# Fitting an antibody to a tyrosine-rich protein surface

Tyrosine poses a double problem for a binder: its ring suits nonpolar company, while its hydroxyl needs water or a hydrogen-bond partner. This site on a DUF3219 domain-containing protein from Bacillaceae presents several tyrosines among leucines and small polar residues. The binder is an antibody Fv. All structures and outcomes here come from computation, not measurement.

Target: MSEQVIINGYTIETESLNERKAPETNQLILELQFKVKHEDYHEVTTLLYKNDFTVEVPTRGIKCNANISNYSTSVTNLYEKDSVGTFKLELIEK

Starting antibody: VH: EVQLVQSGAEVKKPGSSVKVSCKASGGTFSRYPISWVRQAPGQGLEWMGAIYLDLDKTNYAQKFQGRVTITADESTSTAYMELSSLRSEDTAVYYCARESDKSFFLGYWGQGTLVTVSS VL: NFMLTQPHSVSESPGKTVTISCTRSSGNIGNYNIQWYQQRPGSAPTTVIYENNNRPSGVPDRFSGSIDSSSNSASLTISGLKTEDEADYYCQSLDFSNLVHIFGGGTKLTVL

Numbering runs sequentially along each chain. Antibody residues are marked heavy or light, and unmarked residues are the target's. Each candidate is built on, and compared with, the best design so far.

## Heavy F104S and light N54Q

Heavy F104 in CDR-H3 nestles against T45, L48, Y49 and Y71, while light N54 in CDR-L2 grazes L78. Do these substitutions make a weaker binder?

Yes, predicted binding is weaker, and no reliable pose emerges. Losing the large ring is the likelier cause, though neither change is tested alone.

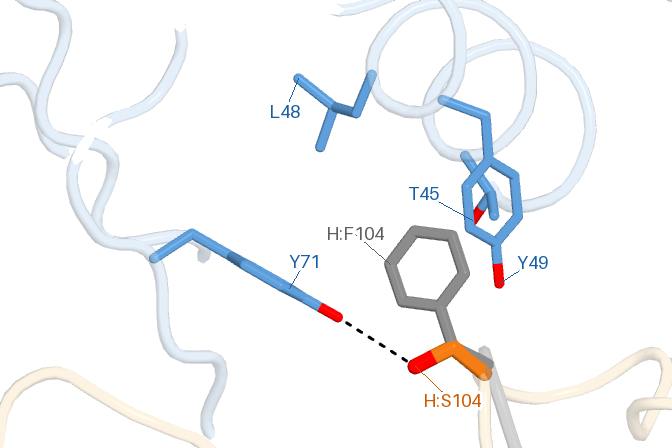
Heavy F104S beside T45, L48, Y49 and Y71, with the old side chain gray, the new one orange and target residues blue. In every panel, a dashed line is a polar contact in that particular model; the text follows the consensus of the predictions, so the two can differ.

## Light N54I and light L94S

Light N54 skims L78, and light L94 in CDR-L3 rests against Y49. How does replacing both alter recognition?

Predicted recognition worsens. The antibody cannot be placed with confidence, but serine plausibly removes nonpolar support from Y49.

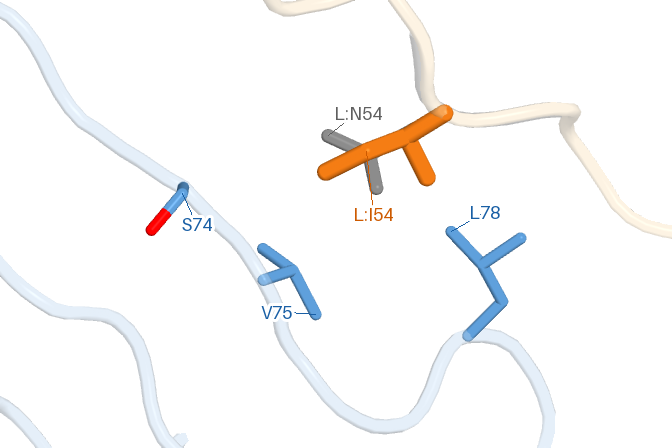
Light N54I, laid onto the earlier pose, near S74, V75 and L78.

## Heavy R31S and heavy L55I

Heavy R31 in CDR-H1 meets H42 through packing and a backbone hydrogen bond. Heavy L55 in CDR-H2 covers T46, Y49 and K50. Would these substitutions disrupt binding?

No, modelled binding looks undisturbed, and the starting design stays. Serine keeps the backbone bond and isoleucine still covers Y49 and K50, which apparently suffices.

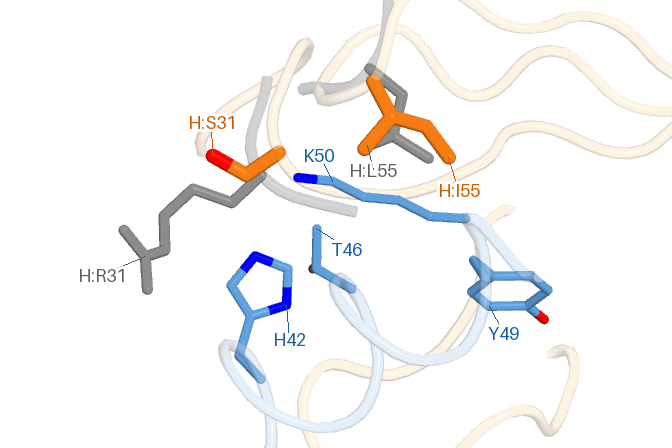
Heavy L55I and heavy R31S with H42, T46, Y49 and K50.

## Heavy I34F and light V100I

Neither heavy I34 in CDR-H1 nor light V100 in CDR-L3 steadily touches the target. Is enlarging them neutral for binding?

Yes, the prediction is about neutral, probably because the replacements also make no lasting contact. Neither is kept.

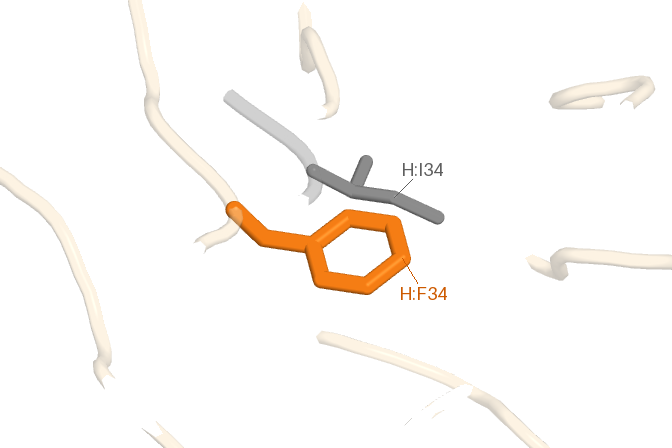
Heavy I34F, with no target residue close enough to draw.

## Heavy Y52F and light S97I

Heavy Y52 in CDR-H2 leans on Y49, and light S97 in CDR-L3 brushes N51 and I68. Does losing both hydroxyls weaken binding?

No, predicted binding strengthens, and both substitutions carry forward. Phenylalanine reaches T46 as well as Y49, isoleucine adds a faint touch on S69, and light P56 meets Y79. A less polar ring may fit better against the target helix.

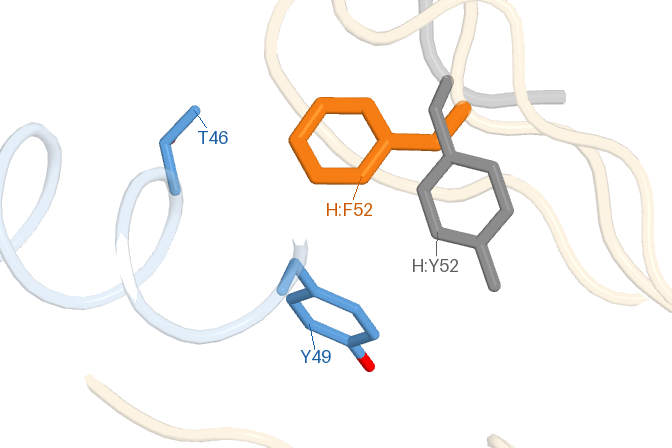
Heavy Y52F beside T46 and Y49.

## Heavy F52I and light Y50F

Heavy F52 spans T46 and Y49. Light Y50, a framework residue, lies against L78 and Y79 and hydrogen-bonds to the L78 backbone. How do these substitutions affect recognition?

Computed recognition worsens. Isoleucine misses T46, while phenylalanine loses the hydrogen bond and only grazes L78 and Y79. Either loss could be responsible.

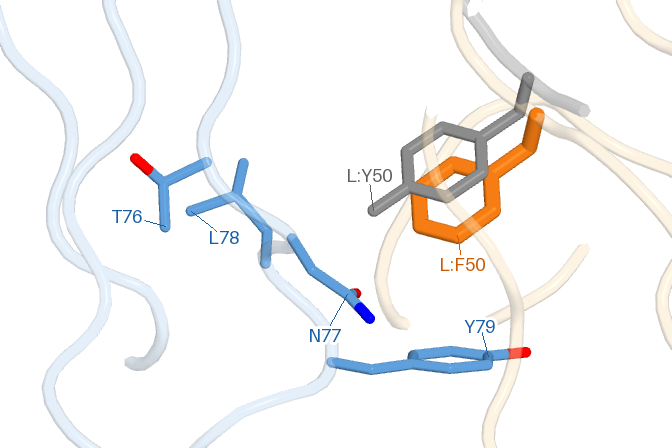
Light Y50F with T76, N77, L78 and Y79.

## Heavy G107L and light I97S

Heavy G107 in CDR-H3 has no steady contact, and light I97 skims N51, I68 and S69. Would changing them disrupt binding?

No, the pair enhances predicted binding and is kept. Leucine brushes Y79, and the restored serine brushes N51 and I68. Heavy S100 gains a hydrogen bond to Y79 and heavy D101 a backbone bond to H42, while heavy K57 replaces heavy E99 against Y49. Leucine may work indirectly, by reshaping CDR-H3.

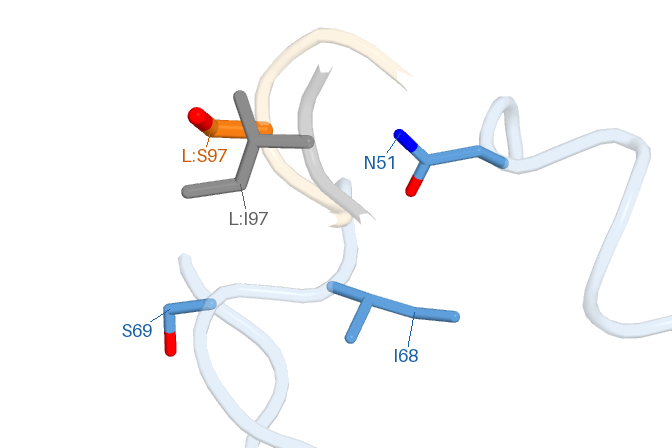
Light I97S near N51, I68 and S69.

## Heavy F52Y and light Y32F

Heavy F52 contacts T46 and Y49, while light Y32 in CDR-L1 grazes Y71 and S72. Is adding one hydroxyl and removing another neutral?

No, it is predicted to be highly detrimental. Light F32 settles against Y71, but heavy Y52 misses T46, and the bonds from heavy S100 and heavy D101 disappear. Hydrogen bonds formed elsewhere apparently cannot compensate.

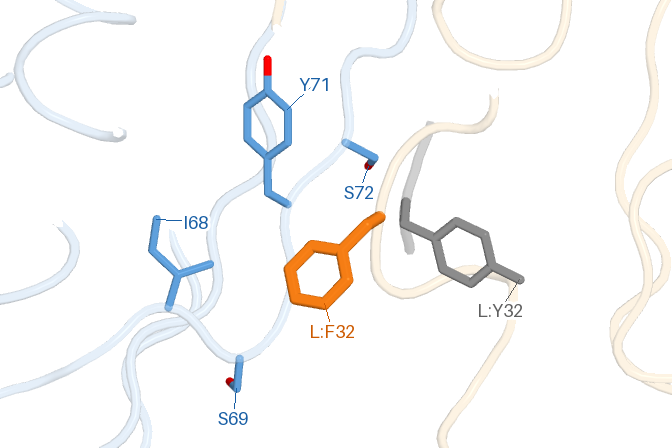
Light Y32F with I68, S69, Y71 and S72.

## Heavy N59Y and heavy F104W

Heavy N59 in CDR-H2 just reaches Y49, and heavy F104 sits among T45, L48, Y49 and Y71. Do larger side chains weaken binding?

Yes, modelled binding is weaker. Tryptophan keeps the same partners, and tyrosine contacts Y49 and bonds to its backbone. However, heavy K57 leaves Y49 and heavy K102 leaves L78, suggesting that the bulk displaces neighbours.

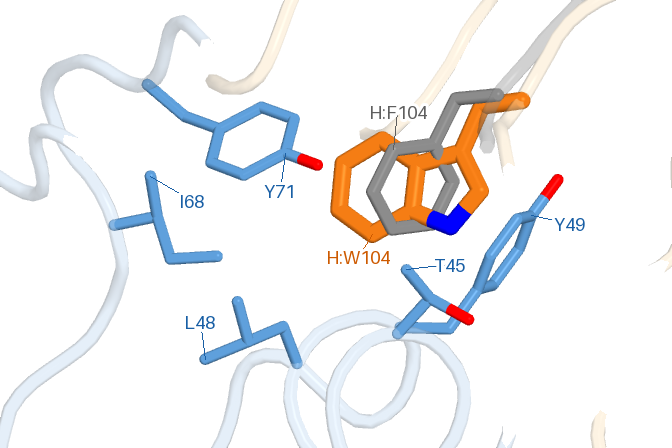
Heavy F104W among T45, L48, Y49, I68 and Y71.

## Heavy S103A

Heavy S103 in CDR-H3 lightly touches T45 and L78. How does removing its hydroxyl alter recognition?

Predicted recognition improves, and alanine is retained. It makes the same faint contacts, so these do not explain the gain. Perhaps a methyl group is easier to withdraw from water than a hydroxyl.

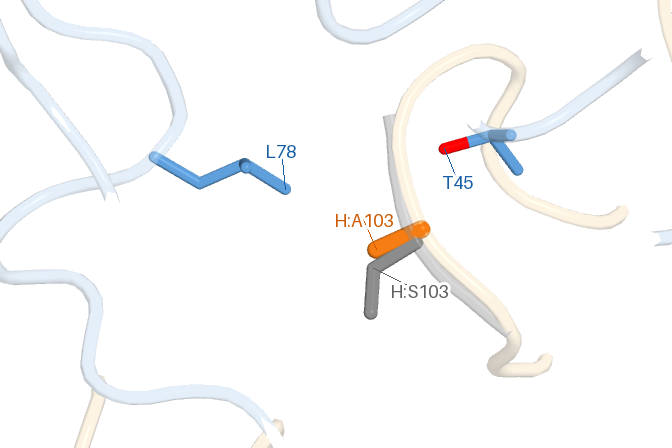
Heavy S103A beside T45 and L78.

## Heavy P33I and heavy D101R

Heavy P33 in CDR-H1 rests on Y49, and heavy D101 in CDR-H3 makes a backbone bond to H42. Would replacing them disrupt binding?

Yes, severely, according to the prediction. Isoleucine still meets Y49, but arginine trades H42 for bonds to T45 and T46, and heavy F52 loses T46. Reversing a charge and removing a rigid proline may rearrange both loops.

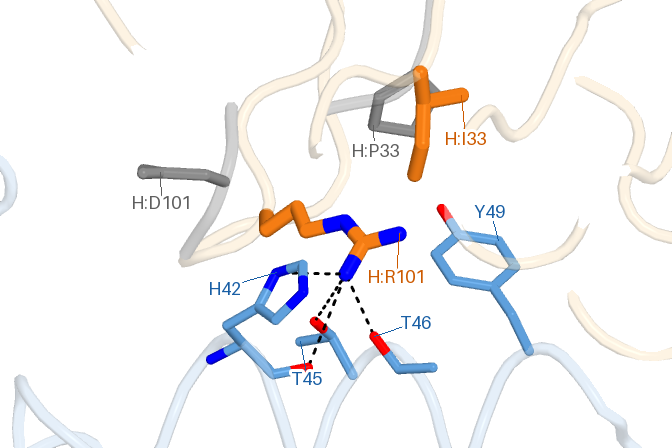
Heavy D101R and heavy P33I near H42, T45, T46 and Y49, with the old binder laid onto the new pose.

## Heavy F52Y and heavy D101E

Heavy F52 lies against T46 and Y49, and heavy D101 has its backbone bond to H42. Are these conservative substitutions neutral?

No, expected binding falls sharply. Glutamate preserves the bond, but tyrosine again misses T46, and heavy P33 leaves Y49. The recurring pattern casts suspicion on the added hydroxyl without clearing glutamate.

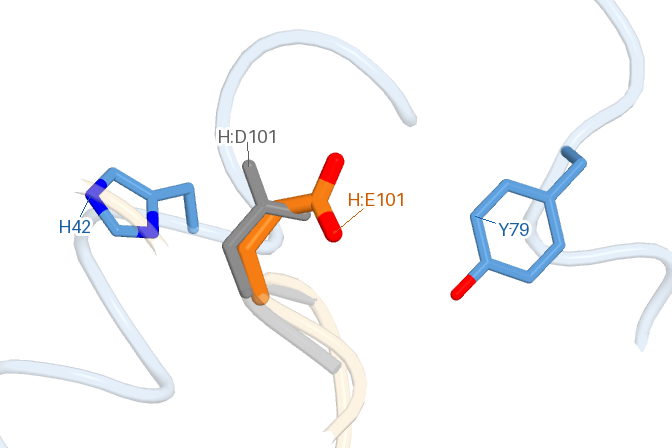
Heavy D101E with H42 and Y79.

## Heavy R31Y and heavy S100Y

Heavy R31 leans on H42, and heavy S100 in CDR-H3 hydrogen-bonds to Y79. Do two tyrosines make a weaker binder?

Yes, a far weaker one is predicted. Heavy Y31 still engages H42, but heavy Y100 finds no steady partner, and heavy D101 loses its H42 bond. The ring may be too large for serine's place.

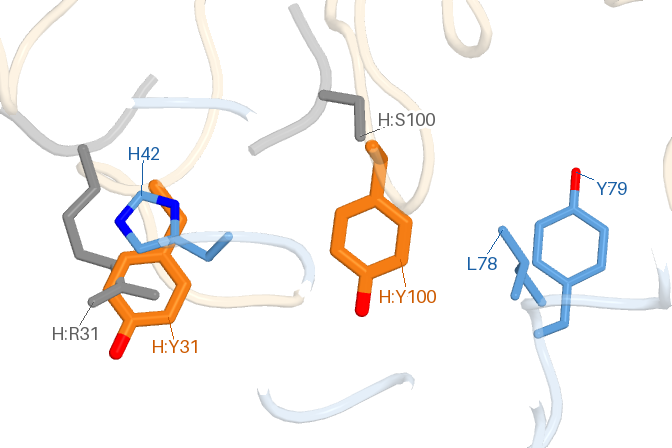
Heavy R31Y and heavy S100Y with H42, L78 and Y79.

## Heavy S100M and light Y32T

Heavy S100 bonds to Y79, while light Y32 now lies against N70 and hydrogen-bonds to it. How do these substitutions change recognition?

Modelled recognition worsens. Methionine makes no lasting contact, and threonine only skims N70, Y71 and S72. The lost hydrogen bonds are a plausible cause.

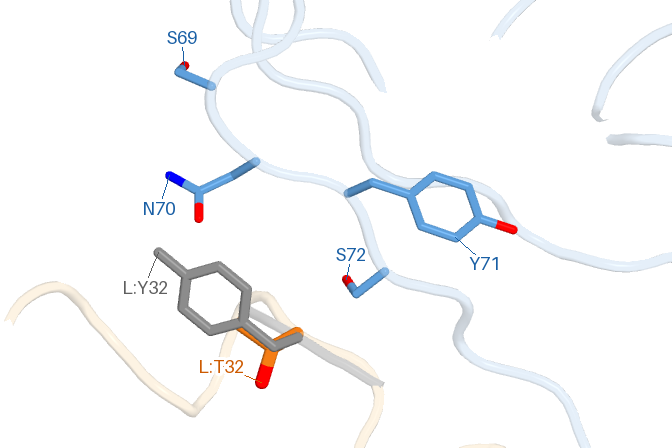
Light Y32T near S69, N70, Y71 and S72.

## Heavy E99I and light F96S

Heavy E99 in CDR-H3 grazes Y49. Light F96 in CDR-L3 covers I68 and Y71 and makes a backbone bond to N51. Would replacing both disrupt binding?

Yes, predicted binding is badly disrupted, leaving no trustworthy pose. Stripping the ring from I68 and Y71 probably matters, although the heavy-chain change may contribute.

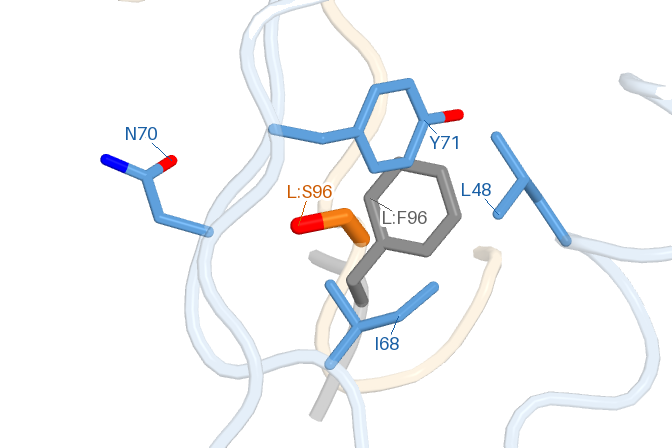
Light F96S with L48, I68, N70 and Y71.

## Heavy K102G and light N33D

Heavy K102 in CDR-H3 stretches across Y41, L78 and Y79, with a backbone bond to T45. Light N33 in CDR-L1 contacts S72 and hydrogen-bonds to T73. Is this pair of substitutions neutral?

No, it is computed to be detrimental. Aspartate keeps asparagine's contacts, whereas glycine offers only backbone bonds to T45 and Y71. Losing lysine's long nonpolar stem may be the cost, though charge changes too.

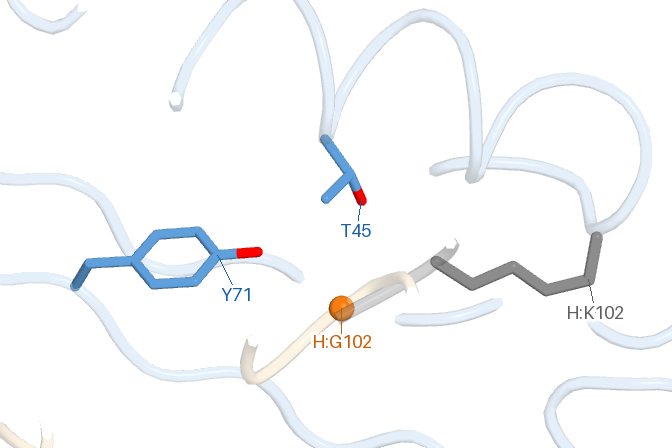
Heavy K102G near T45 and Y71, with the old binder laid onto the new pose.

## Heavy L55A

Heavy L55 covers T46, Y49 and K50. Does shortening it weaken binding?

Yes, predicted binding weakens. Alanine keeps Y49 and gains a backbone bond to K50, but no longer packs against T46 or K50. Isoleucine also misses T46 yet appears tolerated, so nonpolar bulk over Y49 and K50 seems to matter more.

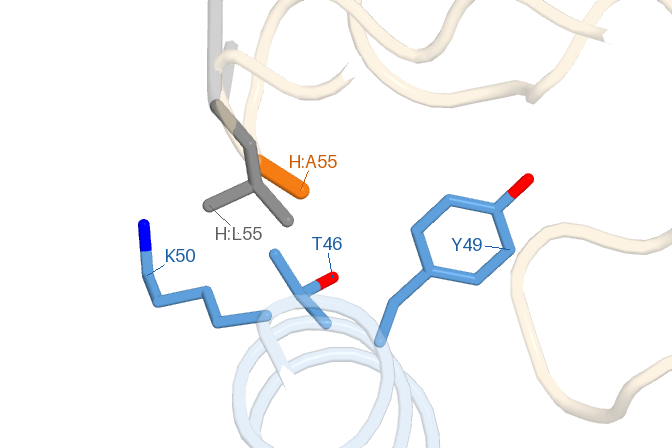
Heavy L55A beside T46, Y49 and K50.

## What this target wants from a binder

The best design overall carries heavy Y52F, heavy S103A and heavy G107L with the starting light chain. It has a confidently modelled interface and is predicted to bind far better than the start.

Final antibody: VH: EVQLVQSGAEVKKPGSSVKVSCKASGGTFSRYPISWVRQAPGQGLEWMGAIFLDLDKTNYAQKFQGRVTITADESTSTAYMELSSLRSEDTAVYYCARESDKAFFLLYWGQGTLVTVSS VL: NFMLTQPHSVSESPGKTVTISCTRSSGNIGNYNIQWYQQRPGSAPTTVIYENNNRPSGVPDRFSGSIDSSSNSASLTISGLKTEDEADYYCQSLDFSNLVHIFGGGTKLTVL

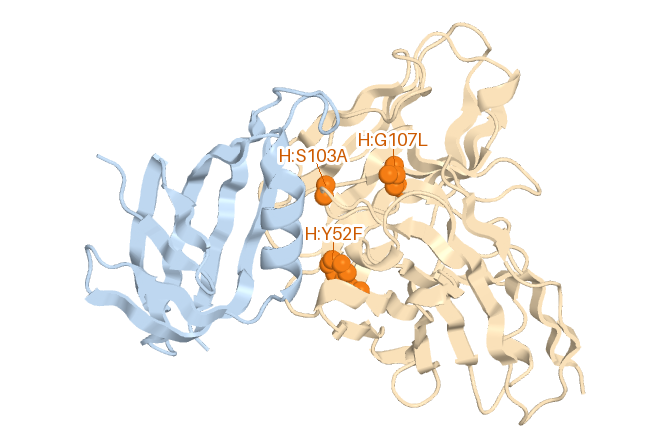
The final complex, with the target pale blue, the binder pale orange and side chains that differ from the start as orange spheres.

The predictions favor nonpolar cover around Y49 and Y71: phenylalanines at heavy 52, heavy 104 and light 96, and a leucine-sized side chain at heavy 55. Around L78 and Y79, they favor packing from heavy K102, heavy F105 and light Y50, with alanine at heavy 103 and possibly leucine at heavy 107.

Polar groups are favored where they have partners: heavy S100 with Y79, light Y50 with the L78 backbone, light Y32 with N70, and light N33 with T73. Aspartate remains the preferred choice at heavy 101, beside H42.

Only heavy S103A and heavy L55A are tested alone, so the other preferences are less certain. With that caution, the predictions argue against shrinking the nonpolar anchors, enlarging heavy 100, 101 or 104, and placing a hydroxyl at heavy 52 or 103.